Student: What are the two sequences?

Tutor: The target is a plasmid stabilization system protein from Candidatus Gottesmanbacteria, possibly just one domain of it: MFRIVLRNNAKKFLQKLSRDQYLRFSTALHKLSVDPTGGDVKKLRGDLPGAYRLRVGKWRVLFIRKDDERCIDIITIEKRGDIY

The starting binder is a nanobody: EVQLLESGGGLVQPGGSLRLSCAASGRTSSIGTMGWFRQAPGKGREFVATIDLSNDFTYYGDSVKGRFTISRDNSKNTAYLQMNSLRAEDTAVYYCAATPAGSPFMIGEPYFAYWGQGTQVTVSS

The two are predicted to dock like this:
């Protein structure tokens, strides 16, 4: 089982959520901690090794998977389709 | 096996404060999140607050945000709920609860495998 670490932006996002949306994200993160390839996960291209995104509704969760440490480092959570 | 024991309940006037404690014993390394639920007479259990023991992430129910603070003492395996600006609608039995390890950030009642017996908080003039 992978340990979940939250960076500040991800903490702030989660703390603002209504109860129903919080349950949605907490369930998704729990599943990710059990199987980091489960759910709607894609590896991100670029220079940052071990970077992935998990889709949760209209948001995406950006994380680094550190297999050596068995750690998932949640960088930020952002709304899909806002980047042009 | 994990056992949870609440303390600190009692009678307090509106606007007053109380601090609840929850001591965990037994296989405490098997706990991921500690938290509080409450049940007023004739109502279902309501989520109050949680703290993730691995990273101290906290989450609060809407009705208590800004008035209640959850914290913990690692050396004592104890979680605390500081309740300020208490109101009559805060009157309830308060239950300490905990999730198994590896269940971070959970607030849904079914995810909590361990429960205390409850402590009464009464807010009355």
């Amino acid at each position: 089982m992978f340990r979940i670490v939250l960076r500040n932006n991800a903490k702030k996002f989660l703390q603002k959520l209504s109860r129903d949306q919080y349950l949605r994200f907490s369930t998704a993160l729990h599943k990710l901690s059990v199987d980091p390839t489960g759910g709607d996960v894609k590896k991100l291209r670029g220079d940052l090794p071990g970077a992935y995104r998990l889709r949760v509704g209209k948001w995406r969760v950006l994380f680094i998977r550190k297999d050596d440490e068995r750690c998932i480092d949640i960088i930020t959570i952002e709304k899909r389709g806002d980047i042009y | 096996e994990v056992q949870l024991l609440e303390s600190g309940g009692g009678l307090v006037q509106p606007g007053g404060s109380l601090r609840l404690s929850c001591a965990a014993s037994g296989r405490t390394s098997s706990i991921g999140t500690m938290g509080w639920f409450r049940q007023a007479p004739g109502k279902g259990r309501e989520f109050v607050a949680t703290i993730d023991l691995s990273n101290d992430f906290t989450y609060y129910g809407d009705s208590v945000k800004g008035r209640f603070t959850i914290s913990r003492d690692n050396s004592k395996n104890t979680a605390y709920l500081q309740m300020n600006s208490l109101r009559a609608e805060d009157t309830a039995v308060y239950y300490c609860a905990a999730t198994p390890a590896g269940s971070p950030f959970m607030i849904g009642e079914p995810y909590f495998a361990y429960w205390g017996q409850g402590t009464q908080v009464t807010v009355s003039s």

Student: Where does the nanobody sit?

Tutor: Against a strand near the target's N-terminus and the helices that follow. In CDR2, Phe57 packs against target Leu6, Lys11, Leu14, Gln15 and Tyr22, with binder Tyr59 nearby. In CDR3, Phe105, Met106 and Ile107 cover a stretch from target Ile4 to His30. Numbering runs sequentially along each chain, without an antibody scheme. Every structure and effect here comes from computer prediction, not measurement.

Student: With the start as our reference, would switching to p.Phe57Tyr + p.Phe105Gln improve the binder?

Tutor: No, it's a predicted setback, with no reliable pose. Phe105 rests on target Ile4, Leu6 and Leu29, a greasy patch that probably suits glutamine poorly. Tyrosine also adds a hydroxyl to the closely surrounded ring at 57. Either substitution could be responsible.

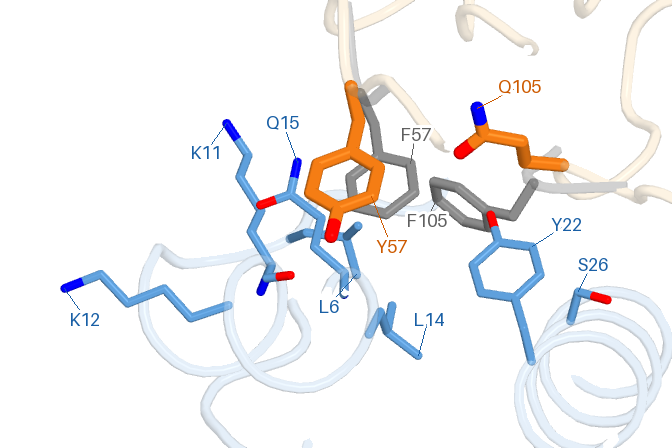
p.Phe57Tyr + p.Phe105Gln overlaid on the reference pose near target Leu6, Leu14 and Tyr22, with old side chains gray, new ones orange and target residues blue. These views use one predicted model apiece and draw its polar contacts as dashes; the text goes by what most predictions agree on, which may be fewer bonds.

Student: Is p.Ser103Ile + p.Met106Gln expected to enhance or reduce affinity?

Tutor: It's expected to enhance it, and becomes the reference. Ser103 only grazes target His30, whereas isoleucine packs against it, as binder Pro104 now does too. Gln106 gives up methionine's His30 contact but hydrogen-bonds to the side chain and backbone of target Ser26. The two substitutions' contributions can't be separated.

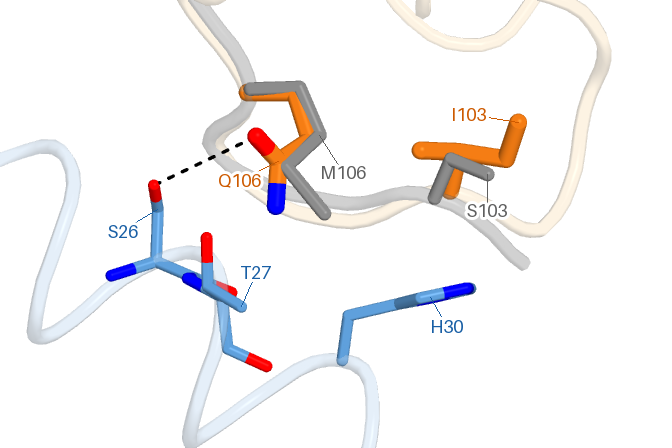
p.Ser103Ile + p.Met106Gln beside target Ser26 and His30.

Student: Does p.Phe57Val show higher affinity than the reference?

Tutor: No, predicted affinity is greatly diminished, and no dependable pose emerges. Valine is hydrophobic, but probably too short to span from the target's strand at Leu6 to its helical Leu14 and Tyr22, as the ring does.

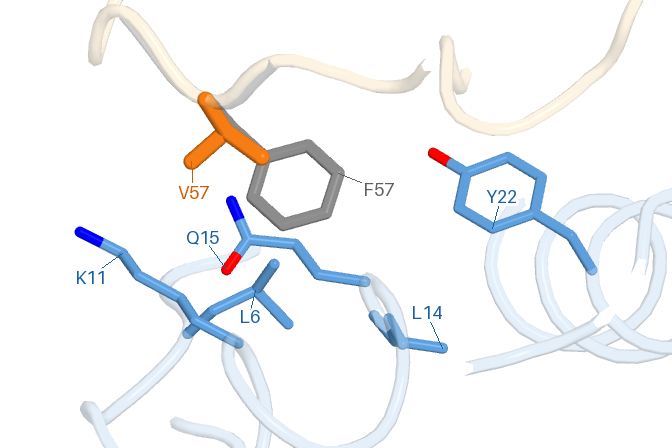
p.Phe57Val overlaid on the reference pose among target Leu6, Leu14 and Tyr22.

Student: I'm worried p.Ile103Tyr + p.Gly108Leu might wreck binding. Should I be?

Tutor: No, it's predicted to enhance binding, and this is the new reference. Tyr103 keeps the packing on target His30, and Leu108 packs against target Leu23, which glycine hardly reaches. Over in CDR2, Asn55 gains hydrogen bonds to the backbone of target Ile4 and Leu6, and its own backbone bonds to Lys11. Gln106's hydrogen bonds and Pro104's His30 contact are lost.

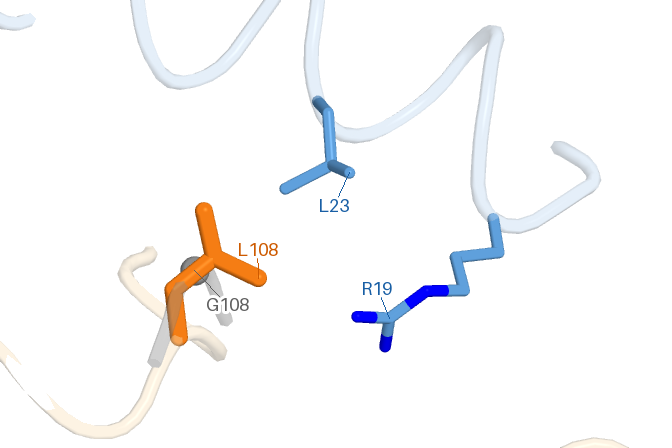
p.Gly108Leu beside target Arg19 and Leu23.

Student: Would going back with p.Leu108Gly alone be an improvement?

Tutor: No, the prediction is a setback, so Leu108 stays. The packing on target Leu23 fades and Asn55's hydrogen bonds disappear, although Gln106 recovers a bond to target Ser26 and Ile107 reaches target Arg19. This isolates leucine's value: it may help seat the whole nanobody, besides covering a hydrophobic residue.

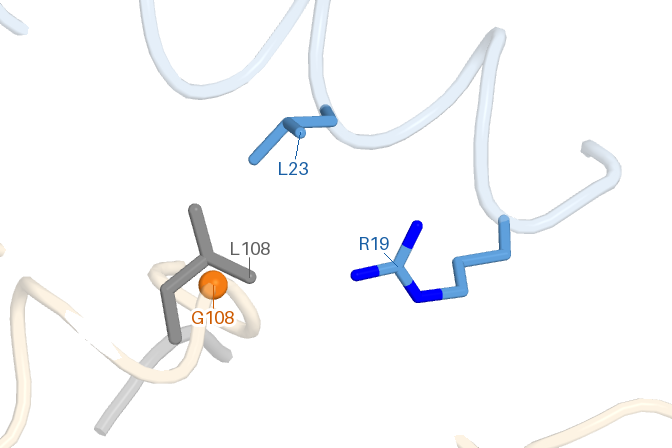
p.Leu108Gly beside target Arg19 and Leu23.

Student: Should p.Phe57Leu + p.Phe105Leu raise or lower affinity?

Tutor: It's expected to lower it sharply, leaving no trustworthy pose. Both phenylalanines lie against target Leu6 and its hydrophobic neighbors. Leucine keeps the greasy character but loses the broad, flat ring, so size and shape seem to matter at one position or both.

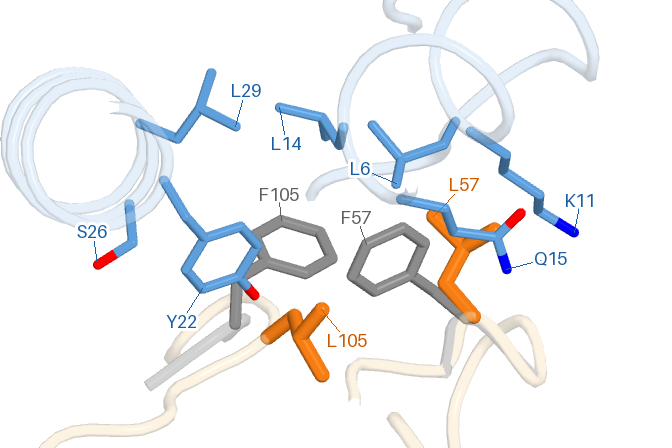
p.Phe57Leu + p.Phe105Leu overlaid on the reference pose near target Leu6, Tyr22 and Leu29.

Student: Is affinity enhanced in the p.Ile107Ser variant?

Tutor: No, computed affinity is much diminished, and the binder has no convincing placement. Ile107 lies against target Tyr22 and Leu23. Small, polar serine would probably leave that hydrophobic helix surface uncovered.

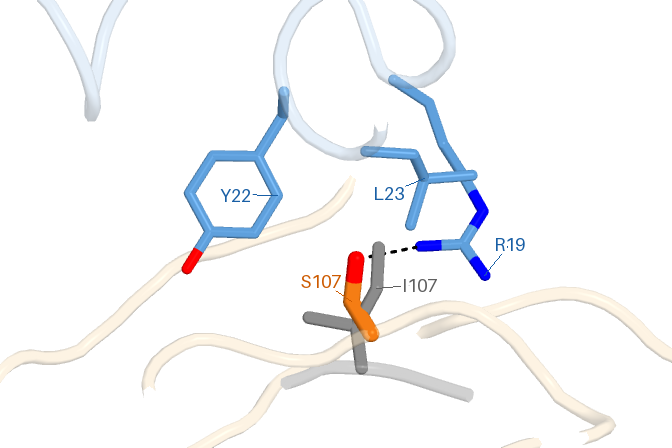
p.Ile107Ser beside target Arg19, Tyr22 and Leu23.

Student: Should I worry that p.Asn55Ser + p.Tyr59Ser will hurt binding?

Tutor: Yes, binding is predicted to worsen greatly, with no reliable pose. Asn55 hydrogen-bonds to the target strand's backbone. Tyr59 packs on target Gln15 and Tyr22 while bonding to the backbone of Leu17 and Arg19. Serine can hydrogen-bond too, but probably lacks the reach in either place.

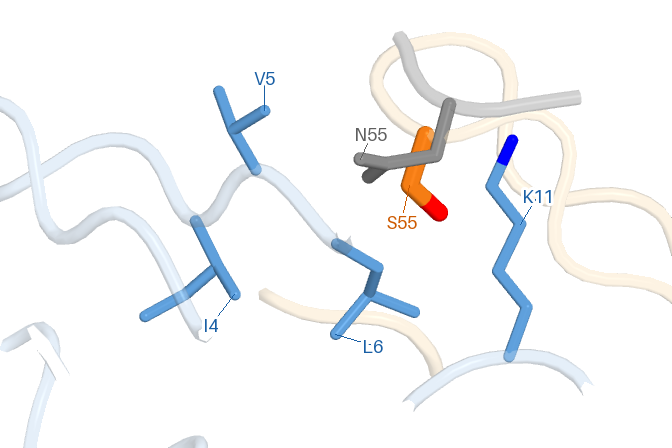
p.Asn55Ser overlaid on the reference pose beside target Ile4, Leu6 and Lys11.

Student: Would trading the reference for p.Ser54Leu + p.Phe57Glu help?

Tutor: No, it's a large predicted setback, without a credible pose. Ser54 only brushes target Ile4, so it has little contact to lose. A carboxylate replacing Phe57 beside target Leu6 and Leu14 is the likelier problem, though Leu54 isn't tested alone.

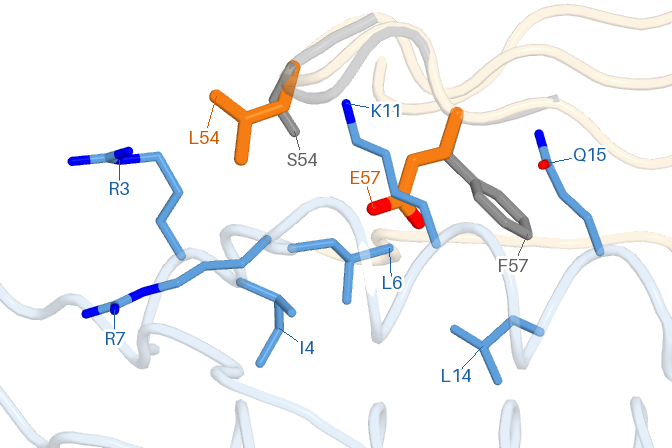
p.Ser54Leu + p.Phe57Glu overlaid on the reference pose near target Ile4, Leu6 and Leu14.

Student: Which way is p.Tyr103Ser + p.Ile107Val expected to move affinity?

Tutor: It's expected to reduce it greatly, and the pose is uncertain. Serine removes the ring that covers target His30, while valine shortens the side chain against target Tyr22 and Leu23. The starting design holds a pose with Ser103, which casts suspicion on Val107, but the losses may compound.

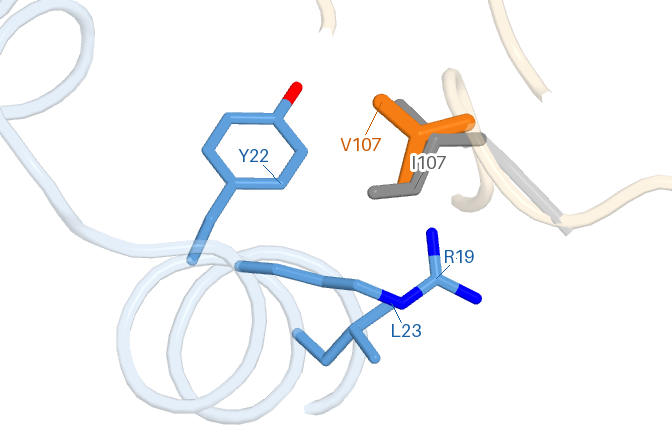
p.Ile107Val overlaid on the reference pose beside target Arg19, Tyr22 and Leu23.

Student: Does p.Ser54Lys + p.Phe57Met have better affinity than the reference?

Tutor: No, it's predicted to be far weaker, with no dependable pose. Flexible methionine may not reproduce the ring's fit against target Leu6, Leu14 and Tyr22. Lys54 also brings positive charge near target Arg3, so both substitutions are suspects.

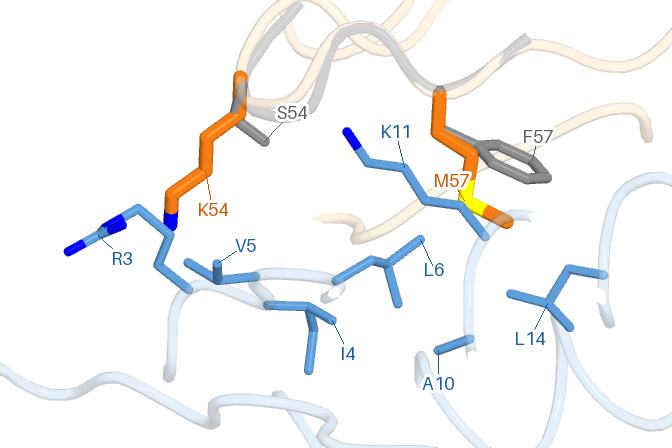
p.Ser54Lys + p.Phe57Met overlaid on the reference pose near target Arg3, Leu6 and Leu14.

Student: Could p.Asn55Tyr damage binding?

Tutor: Yes, binding is predicted to worsen. Tyrosine keeps hydrogen bonds to target Ile4 and Lys11 and adds packing on Val5, but loses the bond to the Leu6 backbone. Asparagine's amide can both donate and accept, which probably suits a strand edge better than extra bulk does.

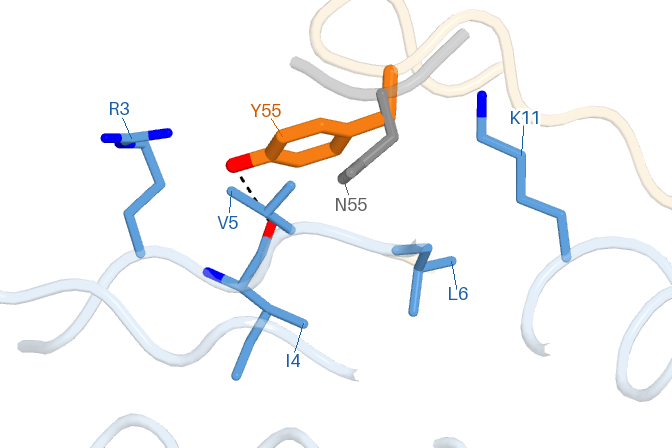
p.Asn55Tyr beside target Ile4, Val5, Leu6 and Lys11.

Student: Would p.Tyr59Met make a better binder?

Tutor: No, it's a major predicted setback, and no convincing pose remains. Methionine has neither the ring that packs on target Gln15 and Tyr22 nor the hydroxyl for the backbone of Leu17 and Arg19. Either loss could matter.

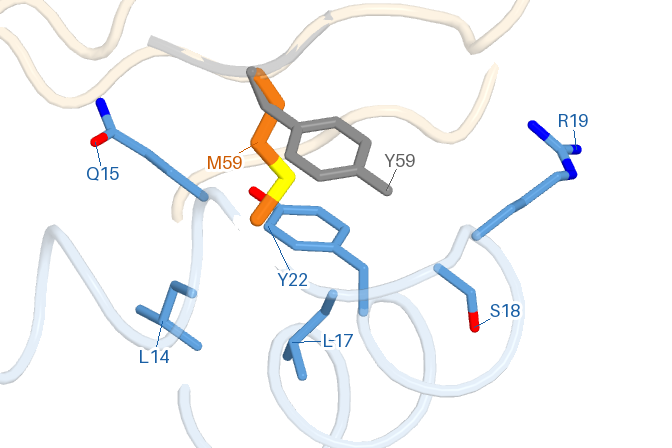
p.Tyr59Met overlaid on the reference pose near target Gln15, Leu17, Arg19 and Tyr22.

Student: Is p.Asn55Ser on its own expected to enhance or reduce affinity?

Tutor: It's expected to reduce it. The backbone bond to target Lys11 survives, but the side-chain bonds to Ile4 and Leu6 go, as does Tyr59's bond to target Arg19. Binder Ser54 picks up target Arg3 and Ile4, and Ile107 reaches Arg19, apparently without compensating. The pose holds, suggesting that Ser59 contributes to the larger loss when the two serines are combined.

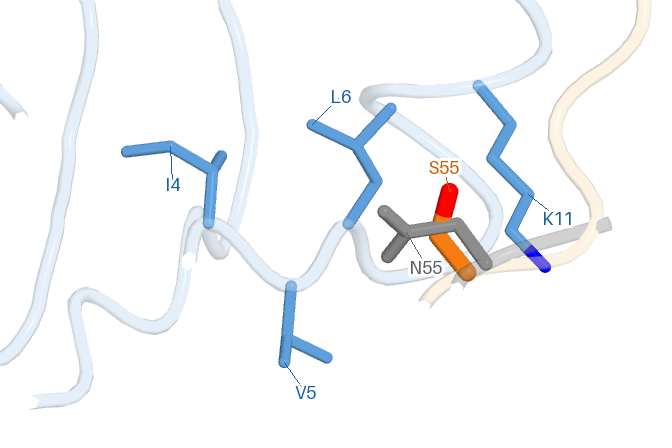
p.Asn55Ser beside target Ile4, Leu6 and Lys11.

Student: Does p.Ser54Glu show enhanced affinity over the reference?

Tutor: Yes, predicted affinity is enhanced, and it becomes the reference. Where serine scarcely meets the target, glutamate forms a salt bridge with Arg3 and packs on Val5. Binder Asn55 also gains target Val5, and Ile107 gains Arg19, while Thr58 loses its bond to target Gln15. A longer, negative side chain seems well matched to this positive spot on the strand.

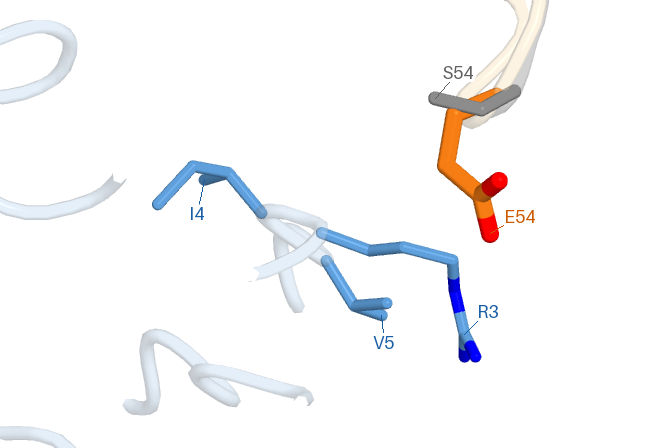
p.Ser54Glu beside target Arg3, Ile4 and Val5.

Student: I'm worried about what p.Thr58Ser + p.Tyr59Ile does to binding. Should I be?

Tutor: Yes, it's predicted to weaken. Ser58 bonds through its backbone to target Gln15, which Thr58 now only grazes, and Ile59 packs on Gln15 and Tyr22. But tyrosine's bond to the target Leu17 backbone is gone, along with Ile107's Arg19 contact. Packing alone may not replace that hydroxyl, although the contacts don't explain why this variant keeps a pose and the Met59 variant doesn't.

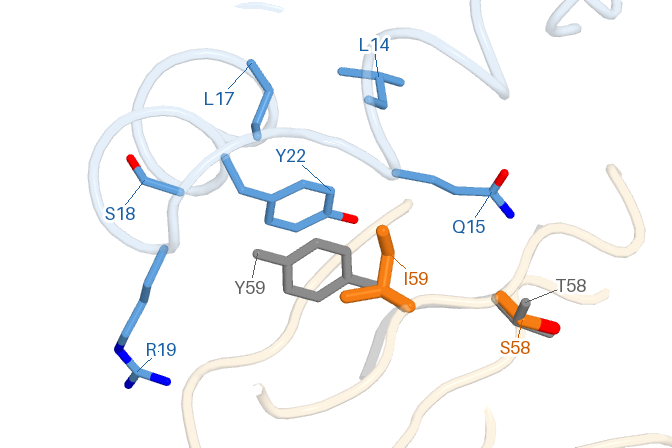
p.Thr58Ser + p.Tyr59Ile near target Gln15, Leu17 and Tyr22.

Student: Would moving to p.Tyr59Trp + p.Ile107Lys be an improvement?

Tutor: No, it's a large predicted setback, with no reliable pose. Tryptophan is bulkier and lacks the hydroxyl that bonds to target Leu17. Lysine puts a charge against target Tyr22 and Leu23, close to positive Arg19. Either could be the cause.

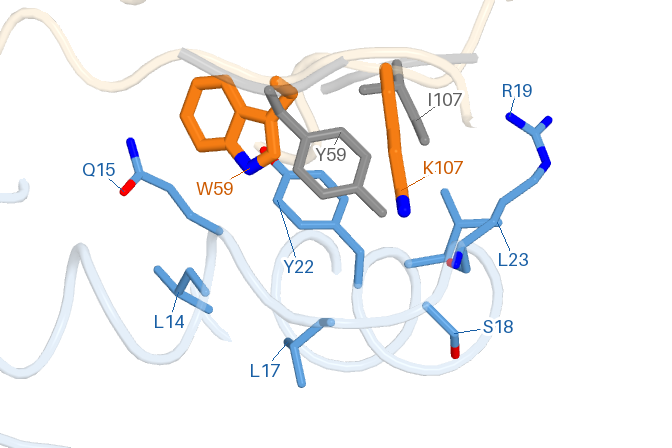
p.Tyr59Trp + p.Ile107Lys overlaid on the reference pose near target Leu17, Arg19, Tyr22 and Leu23.

Student: So which design comes out best?

Tutor: The one carrying p.Ser54Glu + p.Ser103Tyr + p.Met106Gln + p.Gly108Leu. It's predicted to bind far better than the start, with moderate confidence in its interface. Its sequence is: EVQLLESGGGLVQPGGSLRLSCAASGRTSSIGTMGWFRQAPGKGREFVATIDLENDFTYYGDSVKGRFTISRDNSKNTAYLQMNSLRAEDTAVYYCAATPAGYPFQILEPYFAYWGQGTQVTVSS

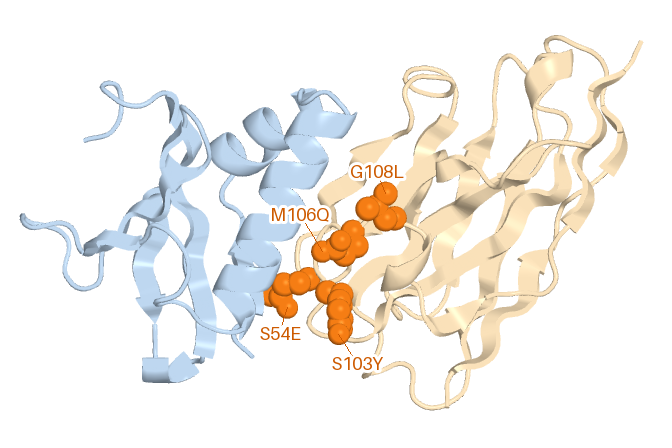
The final complex, with the target pale blue, the binder pale orange and side chains that differ from the start as orange spheres.

Student: What does this target want from a binder?

Tutor: The predictions favor a hydrophobic core with well-placed polar contacts around it. The core is Phe57 against target Leu6, Leu14 and Tyr22, Phe105 against Ile4, Leu6 and Leu29, and Ile107 and Leu108 on the helix at Leu23. Phe105, though, is only ever changed together with Phe57.

Around that core, they favor an acidic residue at binder position 54 for target Arg3, asparagine at 55 for the strand backbone, and tyrosine at 59 to pack on Tyr22 and bond to Leu17. A larger side chain at 103 covers target His30, but neither its benefit nor Gln106's is isolated.

They disfavor shrinking the core side chains or making them polar or charged, and giving up the backbone-directed hydrogen bonds at 55 and 59 in exchange for packing.